# Interface edits in a minibinder against a Bacillus cereus group cytoplasmic protein

The starting design is a helical minibinder of 72 residues: MREELRGIIREIKRLRDELKRTPRGDRERRRRLKEQIDRLALRIKFLVAFIGGDEYDDIIRELDRILREVNQ

It is modelled against a cytoplasmic protein from the Bacillus cereus group, possibly one domain of it: MTETIKWIPIEITYKGEQEVEEFKKTIELFNAKKKERASLVEKFKGIQMFMVKKMFDYNGLRDAKSNMALDVYINDYTKNCDVKDIWIMQESMKDLMNTKIDMKRLETEIDALQDKIIKHGWMRYL

Here is the predicted structure of the unmutated complex.
């Protein structure tokens, strides 16, 4: 819906209409996938903050001087929290891991599209 | 960190083996064992999520295999 490229030099036309259309679709898809990945990054951060907040609310916040390793807080929480929190955290963890998988898939797809743009010499139009 | 995760996997395997030896009629003991496994599994996933990227994917795959076995 948002126009992602406002200019394409006319030199592209010498390669024919089919190549211009392929370039346009490639740039459009590249920009759409970058936007989608950015949205997933924000979702990932939100889930992560929720889980950290739940864990620290359980333990009571310790100031920086306690210097306890993060794994100690994680161990205490997972060992001792209420069983309802286990179910909530299992669902949140599932969402977090699925979001990360989608982010990695998109990163690979974005890299492939960028490589295609570079191979065709279109990089200066980004 | 990898050794810590492997230590937790070993404990989950011990609990799985104990669960296999627990009669199906002993519902409360089986419930406690499954809960202990779930808590340790969550610990692994927390550790990977907050410190790891994909370098611990092999551990996550092994964990998921064990959890599927436990839930059969």
């Amino acid at each position: 819906m948002t126009e992602t490229i406002k200019w394409i030099p006319i030199e592209i036309t010498y390669k024919g209409e089919q190549e211009v259309e392929e370039f346009k679709k490639t740039i459009e898809l590249f920009n759409a996938k970058k936007k989608e990945r950015a949205s997933l990054v924000e979702k990932f951060k939100g889930i992560q903050m929720f889980m950290v907040k739940k864990m620290f609310d359980y333990n009571g916040l310790r100031d920086a001087k306690s210097n306890m390793a993060l794994d100690v807080y994680i161990n205490d929480y997972t060992k001792n929290c209420d069983v309802k929190d286990i179910w909530i955290m299992q669902e949140s963890m599932k969402d977090l891991m699925n979001t990360k998988i989608d982010m990695k898939r998109l990163e690979t797809e974005i890299d492939a599209l960028q490589d295609k743009i570079i191979k065709h010499g279109w990089m200066r139009y980004l | 960190m990898r050794e810590e995760l492997r230590g937790i996997i070993r404990e989950i395997k011990r609990l799985r083996d104990e669960l296999k030896r627990t009669p199906r009629g002993d519902r409360e003991r089986r419930r406690r064992l499954k809960e202990q496994i779930d808590r340790l599994a969550l610990r692994i996933k927390f550790l990977v999520a907050f410190i790891g990227g994909d370098e611990y994917d092999d551990i996550i795959r092994e964990l998921d295999r064990i959890l599927r076995e436990v839930n059969q």

Binder helix 2 lies across a helical surface of the target. At its centre, F46 sits among target M51, I74, Y77, T78, M89 and M93, flanked by binder L42, L47 and F50. Binder R39 and R43 supply hydrogen bonds, while D54, in the following loop, forms a salt bridge with target K104. All structures and effects on binding described here are computed, not measured. Each mutant is made from, and compared with, the best design so far, called the parent.

1. L42T/R43N/K45A/G53D is predicted to be neutral, so the parent stays. T42 keeps target T78 and M89 and exchanges Q90 for I86, while N43 retains the hydrogen bond to target N75 and adds one to T78. A45 still meets target M93, although binder A49 no longer does, and D53 only grazes target K100, as glycine did. Gains and losses may cancel.

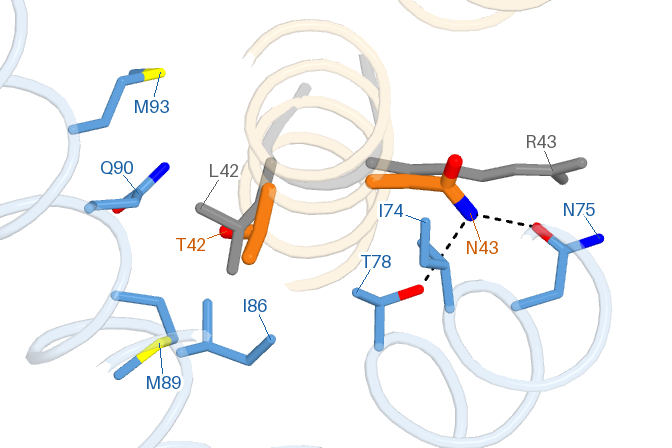
L42T and R43N near target N75, T78 and M89, with old side chains gray, new ones orange and target residues blue. Dashes in these pictures mark polar contacts in a single prediction; a bond that most other predictions lack is treated as absent in the text.

2. E35Y/F46M is expected to make little difference and is not kept. Y35 reaches further than glutamate, lying against target D82, V83 and I86 and bonding to the C81 backbone, a bond that binder R39 loses. The flexible M46 keeps target M51, I74 and M89 and gains M55, but releases Y77, T78 and M93. An aromatic ring at 46 thus appears dispensable here.

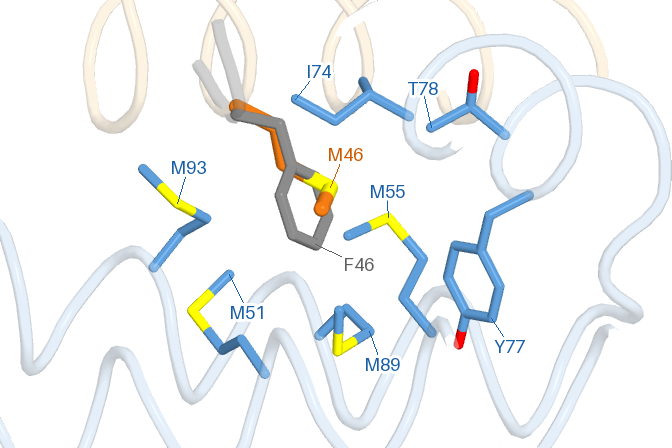
F46M among target M51, M55, I74 and M89.

3. L42V/R43N/F50L/G52Q is predicted to be strongly deleterious. The mutant cannot be placed reliably on the target, so its contacts are unknown. In the parent, L42 covers target T78, M89 and Q90, and F50 covers Q48, V52 and L70. Shrinking both may remove too much hydrophobic surface.

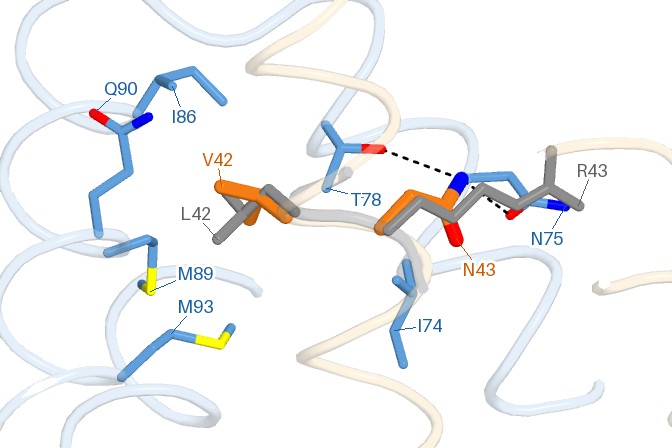
L42V and R43N beside target N75, T78, M89 and Q90.

4. R39F/D54E is expected to hurt badly, and no dependable binding mode emerges. Phenylalanine cannot replace the hydrogen bonds from R39 to the target backbone at T78, K79 and C81. E54 keeps the charge that pairs with target K104 but alters its reach, so either edit could contribute.

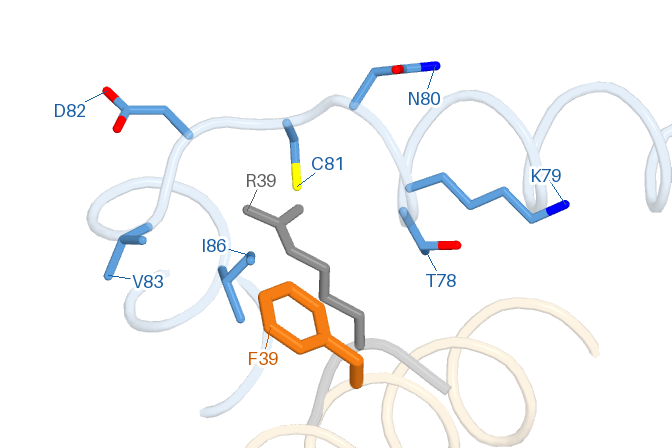
R39F beside target T78, K79, C81 and I86.

5. For E35N/R39H, the prediction is strongly deleterious, with the binder's placement uncertain. The parent's E35 only brushes target V83, which makes position 39 the likelier cause. A short, rigid imidazole may be unable to reach the target backbone groups that arginine engages.

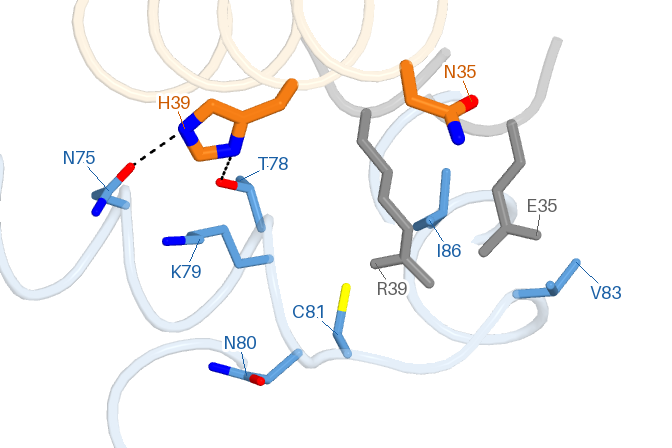
R39H and E35N near target T78, K79, C81 and V83.

6. R39Q/F46Y is predicted to be highly deleterious and yields no trustworthy complex. Q39 is shorter than arginine and uncharged, though still able to form hydrogen bonds. Y46 adds a hydroxyl to a ring that sat among target M51, I74 and M89, where burying a polar group could be costly. The two effects cannot be separated.

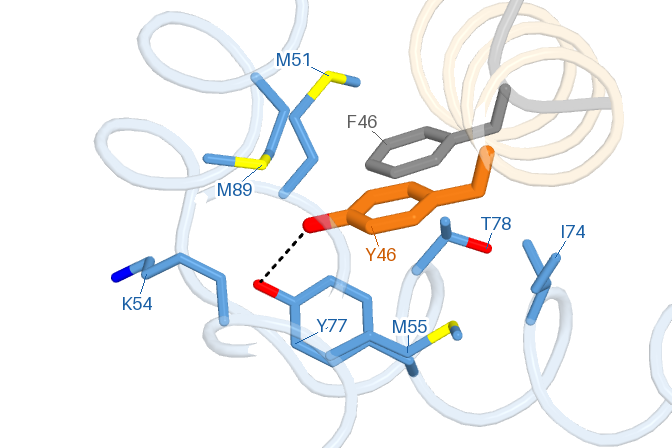
F46Y among target M51, M55, I74, Y77 and M89.

7. K45M/F46W is expected to hurt. M45 rests on target M93 just as lysine did. W46 gains target V52 and M55 but gives up Y77, T78 and M93, suggesting that the larger indole does not fit where the phenyl ring sat.

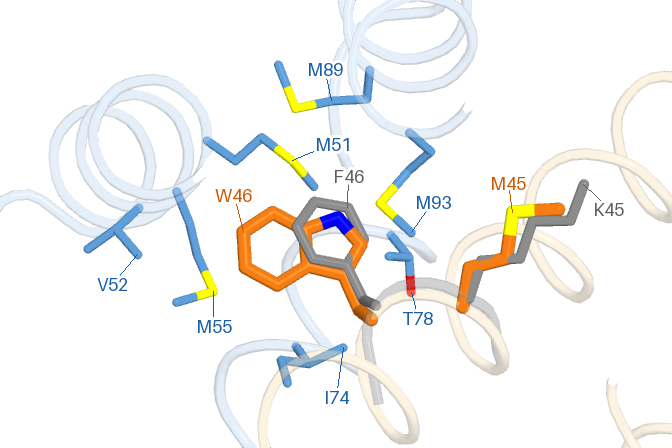
F46W and K45M with target V52, M55, M89 and M93.

8. D38Q/R39W/K45N/F50S is predicted to be strongly deleterious, and the model settles on no clear arrangement. W39 puts a bulky ring where arginine bonded to the target backbone, and S50 removes the ring that covered target V52 and L70. Disturbing both ends of the helix 2 contact patch plausibly accounts for the loss.

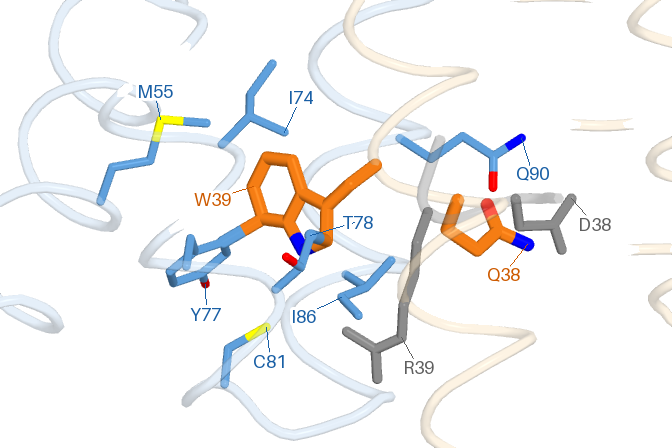
R39W and D38Q near target T78, C81, I86 and Q90.

9. K45Q/F46L is predicted to be beneficial, and this mutant becomes the parent. Q45 keeps the contact with target M93. L46 retains target I74, M89 and M93 while releasing M51, Y77 and T78. Elsewhere, binder F50 gains target M51 and binder I51 gains L70 and D71, although R39 loses target K79. A compact leucine may let the end of the helix settle closer, but removing the charge at 45 could also matter.

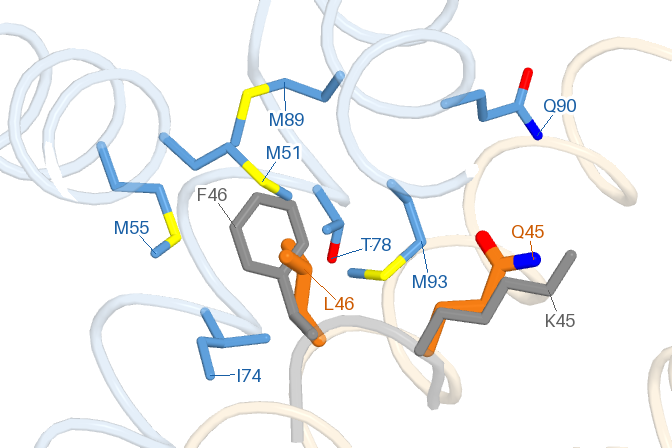
F46L and K45Q with target I74, M89, Q90 and M93.

10. R43Q/L46D is expected to hurt severely, leaving no credible placement. D46 puts a carboxylate where leucine lay against target I74, M89 and M93, none of which can compensate a buried charge. This is the probable cause, although Q43 also replaces the arginine that bonds to target N75.

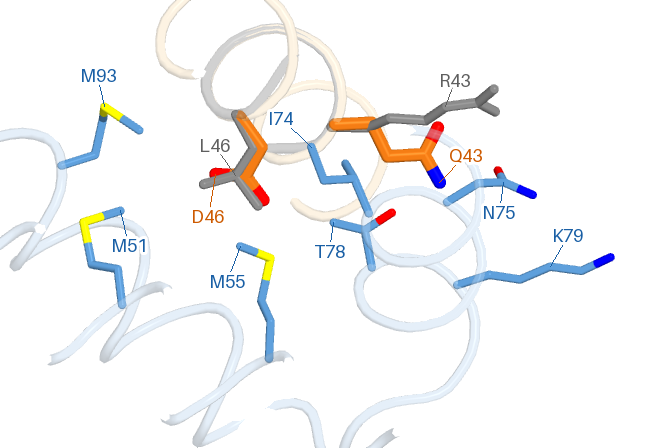
L46D and R43Q laid onto the parent's pose, near target I74, N75 and M93.

11. R39H/A41F/Q45W/F50L is predicted to be strongly deleterious. Its geometry is too uncertain to assign contacts. The edits remove the arginine that bonds to the backbone of target T78 and C81, add large rings near target Q90 and M93, and shrink the side chain facing target Q48, M51 and V52. Any of these could contribute.

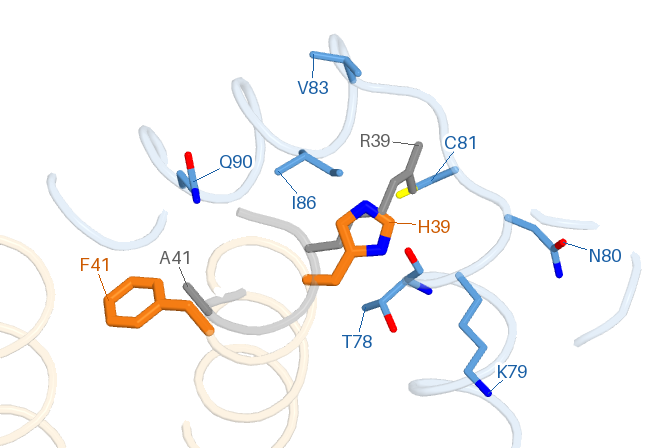
R39H and A41F near target T78, C81, I86 and Q90.

12. R39K/L47V is predicted to be deleterious, and the binder shifts on the target. K39 keeps the charge and the contact with target I86, but bonds to the backbone of K79 instead of T78 and C81. V47 scarcely reaches target I74, whereas leucine lay against both D71 and I74. Conserving charge and hydrophobicity appears insufficient when side-chain shape changes.

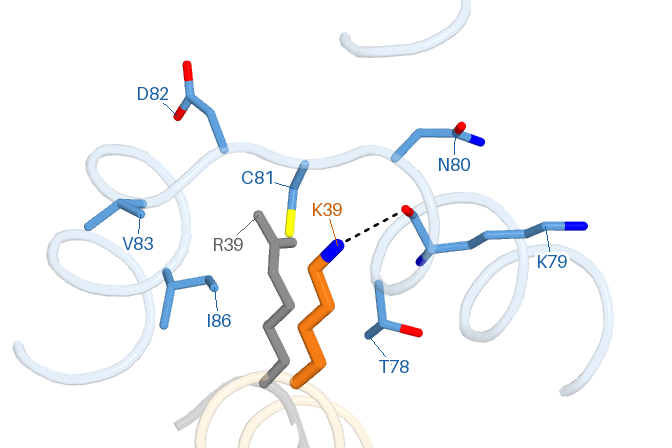
R39K beside target T78, K79, C81 and I86.

13. A41L/D54E is expected to hurt. Neither new side chain holds a lasting contact with the target. A41 only skimmed target Q90, but D54 forms a salt bridge with target K100 in this parent, so losing that pair is the likelier explanation.

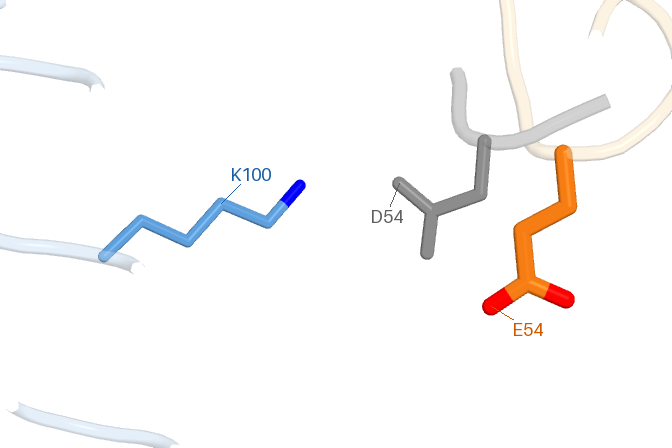
D54E and target K100.

14. With R39L/Q45Y, the predicted effect is severely deleterious, and the complex is poorly defined. Leucine has no side-chain donor for the backbone of target T78 and C81, while tyrosine adds bulk beside target M93. Lost hydrogen bonding, crowding or both may be responsible.

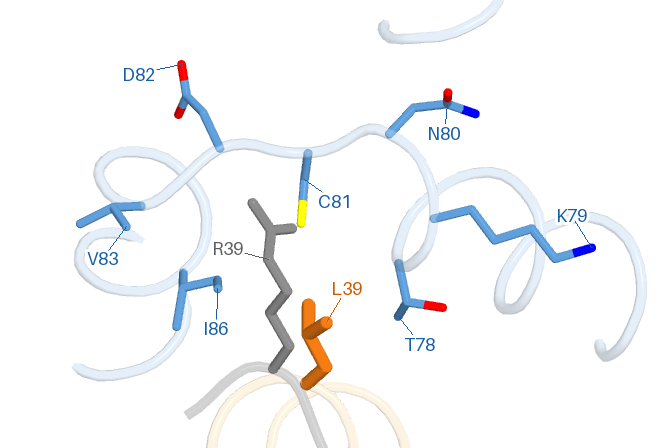
R39L near target T78, C81, V83 and I86.

15. L42M/R43Q/A49G/F50H is predicted to be deleterious and repositions the binder. M42 trades target I86 and Q90 for Y77 and M93, and Q43 preserves the bond to target N75. G49 loses alanine's contact with target M93, while H50 leaves target Q48, M51 and V52 for L70. The more polar ring may suit this hydrophobic patch poorly, and glycine may loosen the helix.

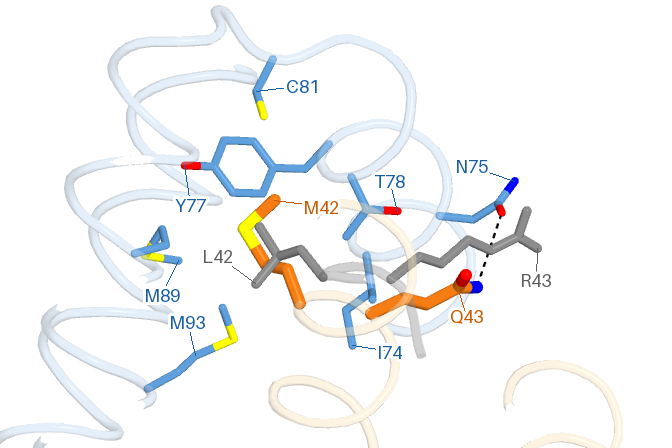
L42M and R43Q with target N75, Y77, T78 and M89.

16. D38H/R39Q/A49L/E55Q is expected to help, and all four edits pass into the new parent. H38 keeps its backbone hydrogen bond to target Q90 and adds one from the side chain. Q39 lies against target T78 and bonds to the K79 backbone, replacing arginine's bonds to T78 and C81. L49 meets target M51 instead of M93, and Q55, like the glutamate before it, makes no persistent contact. Binder Q45 also gains a bond to target Q90, and binder L46 and F50 reach target Y77 and M55 while releasing M93 and M51, respectively. Added hydrogen bonding and rearranged packing may together explain the gain. R39Q also occurs in mutant 6, so its effect may depend on the accompanying residues.

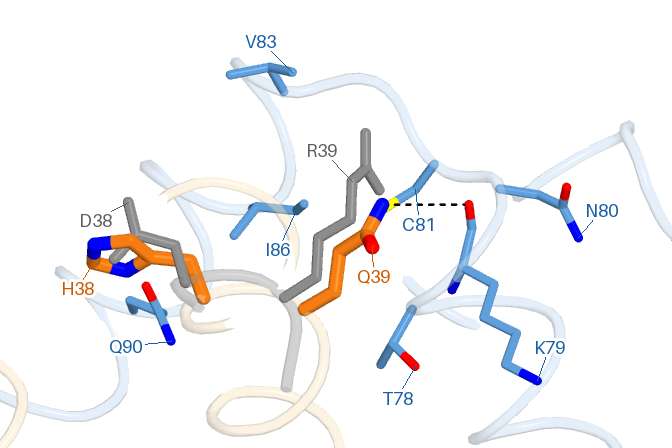
R39Q and D38H beside target T78, K79, I86 and Q90.

17. Q45T/L47I is predicted to be strongly deleterious. T45 still touches target M93 but loses the hydrogen bond to Q90. I47 loses target D71 and only grazes I74, and binder L46 exchanges target M89 for M55. Both new residues are β-branched, which may limit their reach and suit the helix less well.

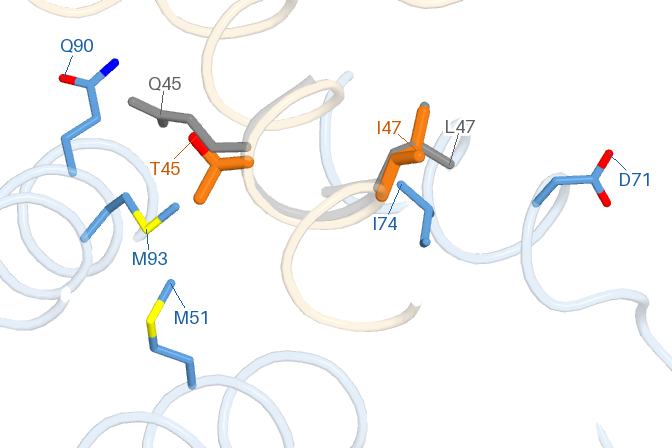
Q45T and L47I with target D71, I74, Q90 and M93.

18. Q45T/F50L is expected to hurt greatly. T45 again lacks the bond to target Q90, and binder L46 again leaves target M89. L50 keeps target M55, L70 and I74 but loses V52 and F56. Sharing Q45T with mutant 17 points to threonine as a liability, although neither mutant isolates it.

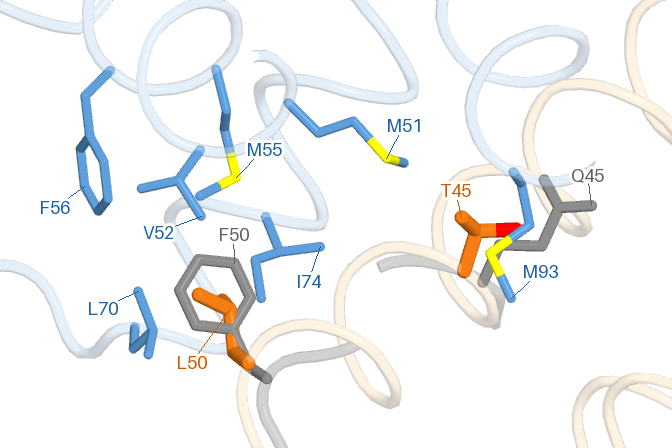
F50L and Q45T with target V52, M55, F56, L70 and M93.

19. Q39W/L42F is predicted to be highly deleterious, with no reliable fit to the target. W39 removes the amide that bonds to the backbone of target K79, and F42 enlarges a side chain already set among target T78, I86 and M89. Two large rings a helical turn apart may crowd this region.

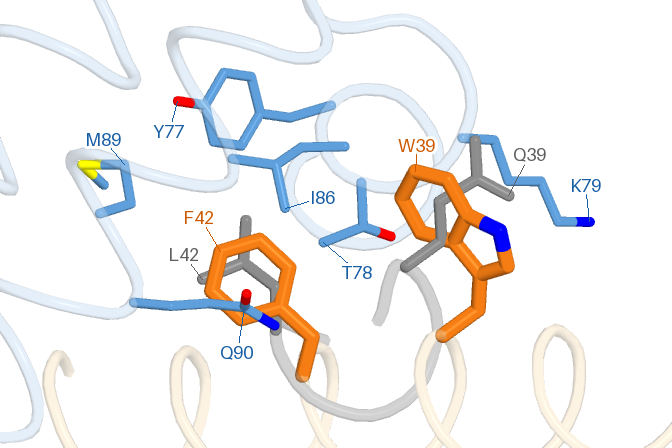
L42F and Q39W near target T78, K79, I86 and M89.

The best design overall is mutant 16, which carries D38H/R39Q/K45Q/F46L/A49L/E55Q relative to the start: MREELRGIIREIKRLRDELKRTPRGDRERRRRLKEQIHQLALRIQLLVLFIGGDQYDDIIRELDRILREVNQ

Its predicted binding is much better than that of the starting design, and its interface is modelled with confidence.

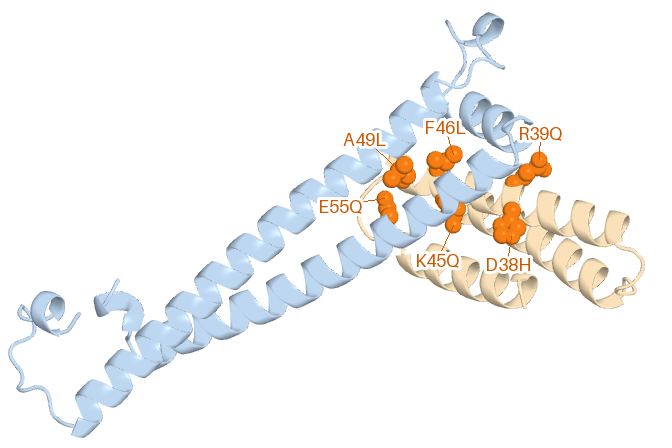
The final complex, with the target pale blue, the binder pale orange and side chains that differ from the start as orange spheres.

Against this target, the predictions favor a helix with a hydrophobic centre and hydrogen-bonding flanks, although every preference is inferred from combined edits. Binder L42, L46, L47, L49 and F50 carry the centre, covering target M51, M55, I74, M89 and their neighbours. Position 46 is best served by a medium-sized nonpolar side chain: leucine is favored and methionine tolerated, while tyrosine, tryptophan and aspartate appear only in deleterious mutants. Every mutant that replaces L47 or F50 is also predicted to lose ground.

On the flanks, the predictions favor H38 and Q45 bonding to target Q90, a donor such as R43 for target N75, and glutamine or arginine at 39 for the target backbone around T78 and K79. Beyond helix 2, binder D54 and D57 pair with target K100 and K104, and binder I60 covers target M97. The changes to avoid, by these predictions, are rings or leucine at 39, β-branched residues at 45 and 47, a smaller or polar residue at 50, and lengthening D54 to glutamate.